# Editing a minibinder against an OmpH family protein

The target is an OmpH family outer membrane protein from Bacteroidales.

Target sequence: MNKLAISASSLLLSLMALSTTSCNGTSSTEAAADANTPTAAADSDSSPSINIRYIDSDSLMTHYNLAKDFQEASMRAVSKIEGARQSKTTEIQKFAAAIEQKGRSNGYLTEASYNADMQKLQKMQSDAENYLANLSRNTENELAQQQLQLNDSIENYIKIYNASKGYDAILFKAAGVYFNPALDITSEIIEGLNARYNKVGDAK

Starting binder: GDDADEFIEEFLEKFEELNRIFFSAFRSASPHGSPRNVRLFLRLFDIAFKIFLRLIIKFIKQRVRERFRRIRRRRKRS

A model of the two together, with the target as the first chain:
Amino acid sequence: MNKLAISASSLLLSLMALSTTSCNGTSSTEAAADANTPTAAADSDSSPSINIRYIDSDSLMTHYNLAKDFQEASMRAVSKIEGARQSKTTEIQKFAAAIEQKGRSNGYLTEASYNADMQKLQKMQSDAENYLANLSRNTENELAQQQLQLNDSIENYIKIYNASKGYDAILFKAAGVYFNPALDITSEIIEGLNARYNKVGDAK
Amino acid sequence: GDDADEFIEEFLEKFEELNRIFFSAFRSASPHGSPRNVRLFLRLFDIAFKIFLRLIIKFIKQRVRERFRRIRRRRKRS
Repeated sequence: MNKLAISASSLLLSLMALSTTSCNGTSSTEAAADANTPTAAADSDSSPSINIRYIDSDSLMTHYNLAKDFQEASMRAVSKIEGARQSKTTEIQKFAAAIEQKGRSNGYLTEASYNADMQKLQKMQSDAENYLANLSRNTENELAQQQLQLNDSIENYIKIYNASKGYDAILFKAAGVYFNPALDITSEIIEGLNARYNKVGDAK
Repeated sequence: GDDADEFIEEFLEKFEELNRIFFSAFRSASPHGSPRNVRLFLRLFDIAFKIFLRLIIKFIKQRVRERFRRIRRRRKRS
């Protein structure tokens, strides 16, 4: 392998190591709490108390079908960027090979003519960089819009759900260090969210 | 078609192989496409792609410039 190939290989391997390190940071923590010992006492209704419940956002993102659809759309966007990179690399490689072939066959009679081709190659590089940067920016914008839509859908359902329950607050699990597992409504919320999602998908 | 053509083809084959490994590793580590992991991927990809293109163009500039100098030396001696 040449110095150029070794340098590019080292750079890509470094990027892969960084990516796998970050991507391997998925939640590996499982709640090991089997204790349901403390239960909210019914006798507390006569005193000022605060009714709190929590939901696990990681479980919600895994099992809510809208969140799954958004995640699939994001992976399709990544695949689109991969294809565009291949296309732009091939285009640039073909022109670079043509410049090399012309140089090898003594086709450049003046320095100005080779400079003109090199300027065209640099423009192709700049255009490819801008094109892929725009695709990346569009994907980031889609991620932001998806997050807003996801948050709105969850909040709207929670308002409906809580109208009959009367809880004072429903928190994400990450808002605290510990919650009594008896306060977990995650499965119930996921079920309701997916029931609403399925009704829309059934084209009511 | 000599050593230079083979080098460019070999370099591009290795680069495409590394890209396939990179995308495969990302998909294995983020099968659900979490927004944080996709955003990190996009940033790393933009950097790597820019560096790769700039290395190719630097190499081609150097090779063509060397040939042009050889042609000038031959014309001056003849």

All structures were modelled, and their effects on binding were computed rather than measured.

## Trial 1: F7M+V38H

F7M+V38H was predicted to bind worse than the parent, the best design so far. F7, in the binder's first helix, had packed against target L4, and V38, in the second, against target L143. The variant could not be placed reliably. Histidine may be too polar beside leucine, but either edit could have been responsible.

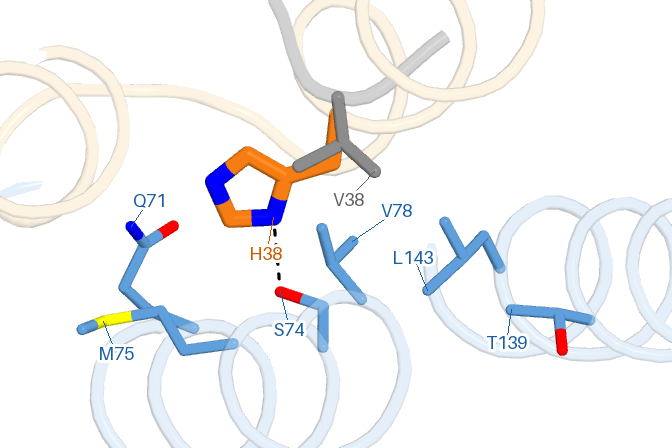
V38H near target M75, V78, T139 and L143, with the old side chain gray, the new one orange and target residues blue. Each close-up shows one of several predicted models, with close polar atoms joined by dashes; some don't hold up in repeat predictions, and the text doesn't count them.

## Trial 2: V38I

Predicted binding hardly changed with V38I. Isoleucine kept valine's contact with target L143, suggesting room for another branched hydrophobic residue but no reward for its extra carbon.

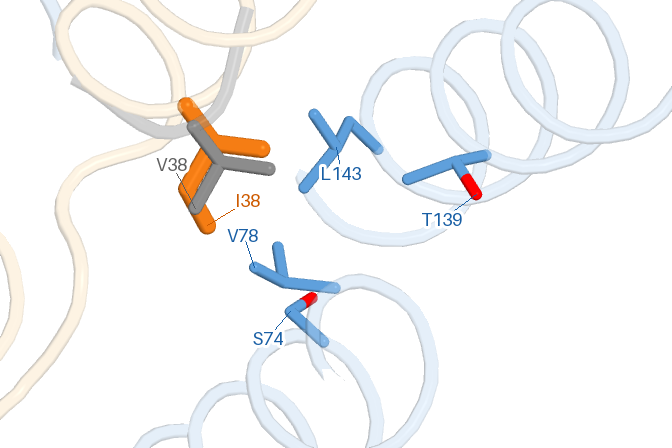
V38I near target V78, T139 and L143.

## Trial 3: R27S+L42H

The model had R27S+L42H binding far worse. R27, in the first helix, had lain against target M75 and hydrogen-bonded to target S79, while L42, in the second, had touched target T139. No dependable binding mode emerged, so lost reach at 27 and added polarity at 42 both remained possible causes.

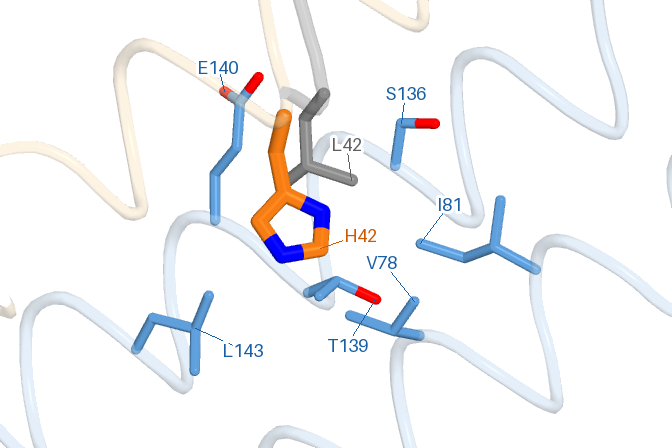
L42H near target I81, S136, T139 and L143.

## Trial 4: F22H

F22H was expected to bind about as well as the parent. Histidine preserved this first-helix position's packing on target M16 and added hydrogen bonds to that residue's backbone and target S19. Meanwhile, binder F23 lost target E82 and binder R27 lost its hydrogen bond, perhaps cancelling the gains.

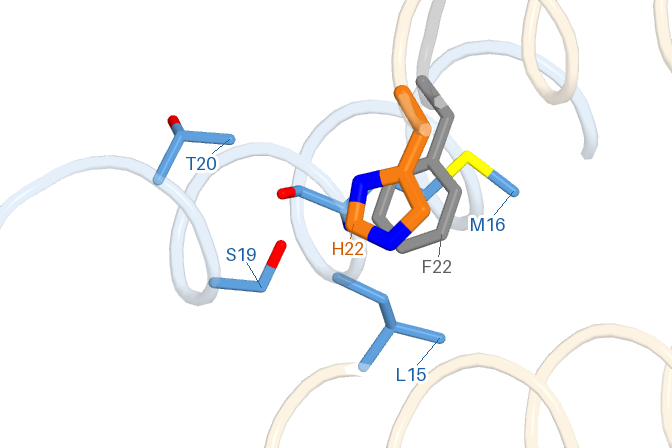
F22H near target M16 and S19.

## Trial 5: R54E

Reversing a second-helix charge with R54E led to worse predicted binding. Arginine had formed a salt bridge with target E129. The variant's placement was uncertain, but glutamate would plausibly repel that acidic partner.

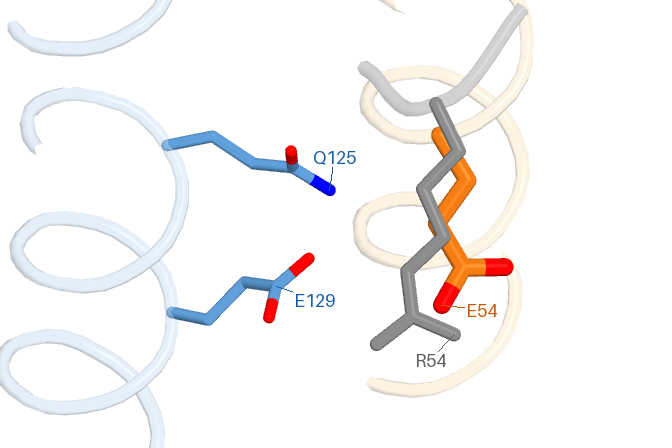
R54E near target Q125 and E129.

## Trial 6: N19S+F23Q

N19S+F23Q was also predicted to bind worse. In the first helix, N19 had rested against target R85, and F23 against target V78 and E82. Shortening one side chain and removing the other's ring may have thinned the packing, though no reliable complex was available to show it.

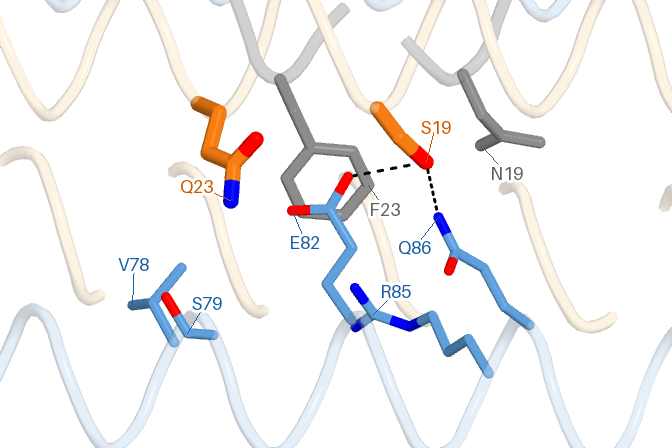
N19S+F23Q near target V78, E82 and R85.

## Trial 7: F41E+L42Q

With F41E+L42Q, modelled binding was far worse. These second-helix neighbours had covered target V78 and T139, respectively, and their new contacts could not be established. Burying charged or polar groups costs favorable interactions with water, a likely problem here, although the two effects were not separated.

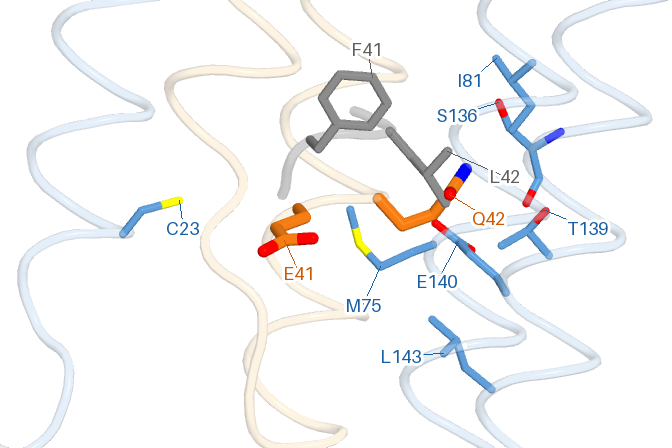
F41E+L42Q laid onto the parent's pose, near target M75, I81, T139 and L143.

## Trial 8: E16R+A48R

E16R+A48R came out worse in predicted binding. First-helix E16 had formed a salt bridge with target R85, and second-helix A48 had just grazed target L12 and L15. The variant's position was unresolved. Repulsion at 16, a bulky charge beside leucines at 48, or both could explain the decline.

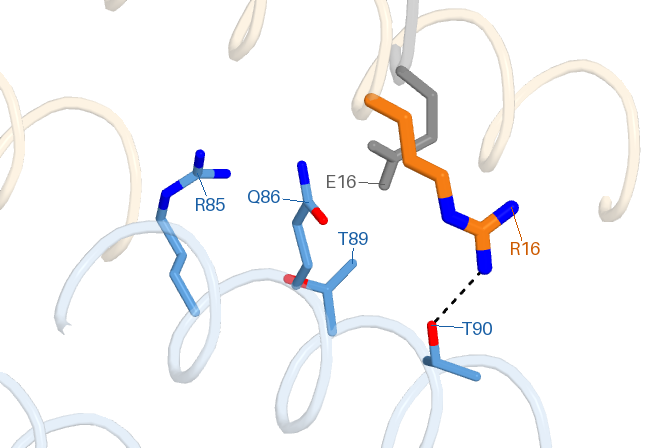
E16R near target R85, Q86 and T89.

## Trial 9: I60V+V64H

I60V+V64H was predicted to bind far better and became the parent. Late in the second helix, I60 had touched target A96, whereas the smaller valine also reached target I99 and M118. V64 had packed on target Y108 and Y114; histidine kept Y114 and hydrogen-bonded to target E111. A closer nonpolar fit and a polar partner for glutamate may both have helped, but neither edit was tested alone.

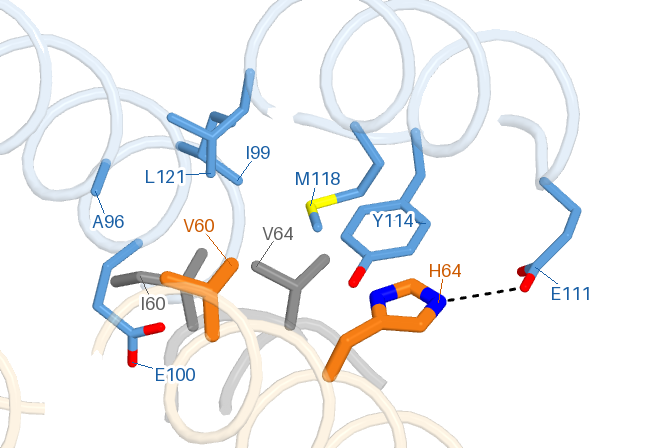
I60V+V64H near target A96, I99, E111, Y114 and M118.

## Trial 10: K14T+H32N

K14T+H32N left predicted binding essentially unchanged. Neither lysine nor threonine at first-helix position 14 held a consistent target contact. In the binder's loop, H32 had brushed target Q71, and asparagine only skimmed target T62 and Q71, so little seemed to be at stake.

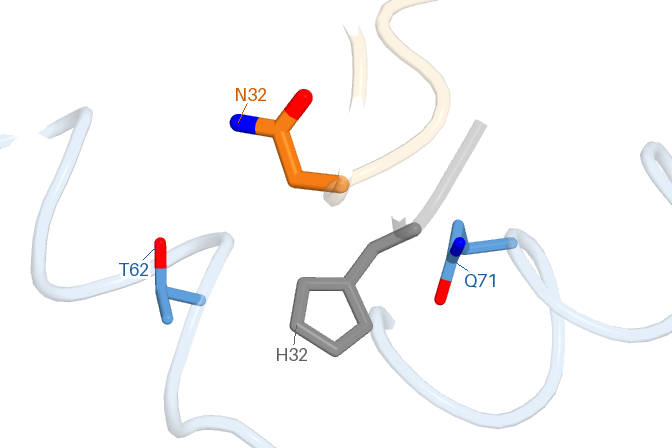
H32N near target T62 and Q71.

## Trial 11: E9Y+R27I

The first-helix pair E9Y+R27I made no appreciable difference to computed binding. E9 had scarcely reached target Q93, while tyrosine packed on target A97. Isoleucine retained R27's contact with target M75, suggesting that this packing needed no charge. Other contacts came and went without net benefit.

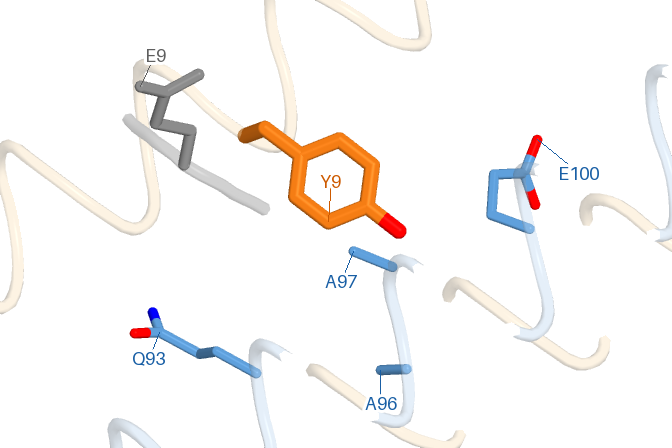
E9Y near target Q93 and A97.

## Trial 12: F22E

F22E was predicted to bind worse. In this parent, F22 had packed against target S19 and T20. Glutamate instead touched target M16 and hydrogen-bonded to target S19, while binder L55 lost target A8. The hydrogen bond apparently did not make up for exchanging a ring for a charge in this setting.

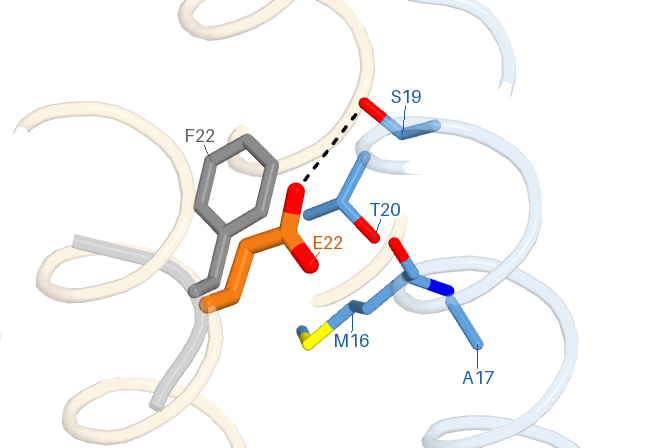
F22E near target M16, S19 and T20.

## Trial 13: F45L

Better binding was predicted for F45L, which was carried forward. Phenylalanine at this second-helix position had contacted target M16, E82 and R85. Leucine kept the latter two and exchanged M16 for target I81. Its smaller hydrophobic side chain may have fitted that helical surface more comfortably.

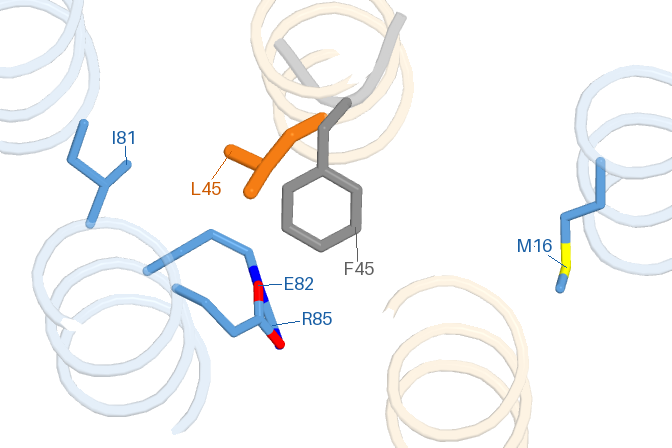
F45L near target M16, I81, E82 and R85.

## Trial 14: F22E+I56L

F22E+I56L was modelled as binding better, and both edits entered the parent. F22 had packed on target M16, whereas glutamate only grazed target L18. In the second helix, I56 had made marginal contact with target A96, but leucine packed against target I92, Q93 and A96. Given trial 12, leucine's broader reach seemed the likelier source of the gain, though I56L was never isolated and the parent had changed since then.

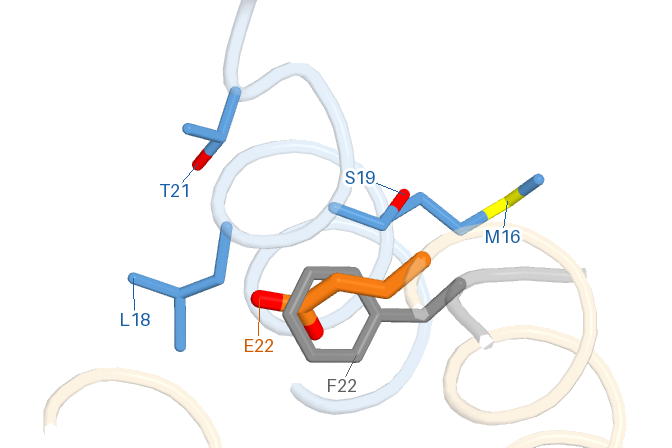
F22E near target M16, L18 and S19.

## Trial 15: R54S

R54S was predicted to bind much like the parent. Serine gave up the salt bridge with target E129 and made only faint contact with target Q125. The bridge therefore looked dispensable, suggesting that R54E had suffered more from repulsion than from losing arginine.

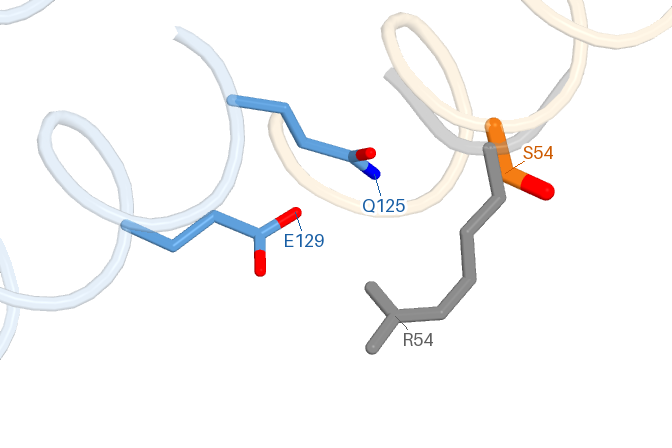
R54S near target Q125 and E129.

## Trial 16: F26P+I57V

Predicted binding became far worse with F26P+I57V. F26 had packed on target M75 and V78, but proline made no lasting contact. Valine at second-helix position 57 kept target L121 and Q125. The binder shifted, and its D5 lost a salt bridge with target R104. Proline, which removed the ring and could distort the first helix, was the likelier cause, although the edits were only tested together.

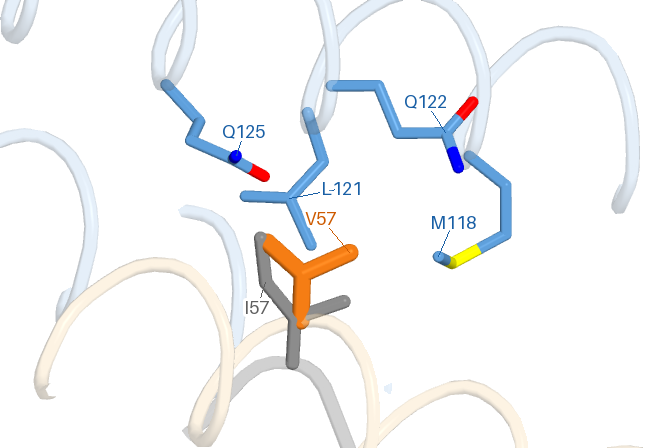
I57V near target L121 and Q125.

## The final design

The best design came from trial 14. It carried F22E+F45L+I56L+I60V+V64H and was predicted to bind far better than the start, with a confidently modelled interface.

Final binder: GDDADEFIEEFLEKFEELNRIEFSAFRSASPHGSPRNVRLFLRLLDIAFKIFLRLLIKFVKQRHRERFRRIRRRRKRS

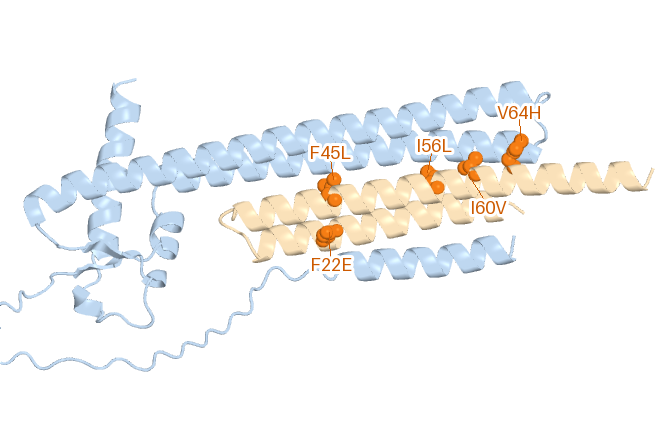
The final complex, with the target pale blue, the binder pale orange and side chains differing from the start as orange spheres.

## What this target wants from a binder

The predictions favored well-fitted aliphatic side chains along the binder's second helix: L45 against target I81 and R85, L56 against target I92, Q93 and A96, and V60 against target A96, I99 and M118. Beside these, H64 offered a hydrogen bond to target E111 while packing on target Y114. Only F45L showed its benefit alone.

They also favored keeping binder F23, F26, V38, F41 and L42 hydrophobic, around the target surface spanning M75, V78, I81, T139 and L143. Polar replacements or proline there accompanied worse predicted binding, though always alongside a second edit.

Charge mattered selectively. Binder position 54 accepted arginine or serine, but an acid facing target E129 was disfavored, and keeping binder E16 opposite target R85 looked prudent. Binder positions 9, 14, 27 and 32 tolerated some substitutions, while glutamate at 22 had no demonstrated benefit of its own.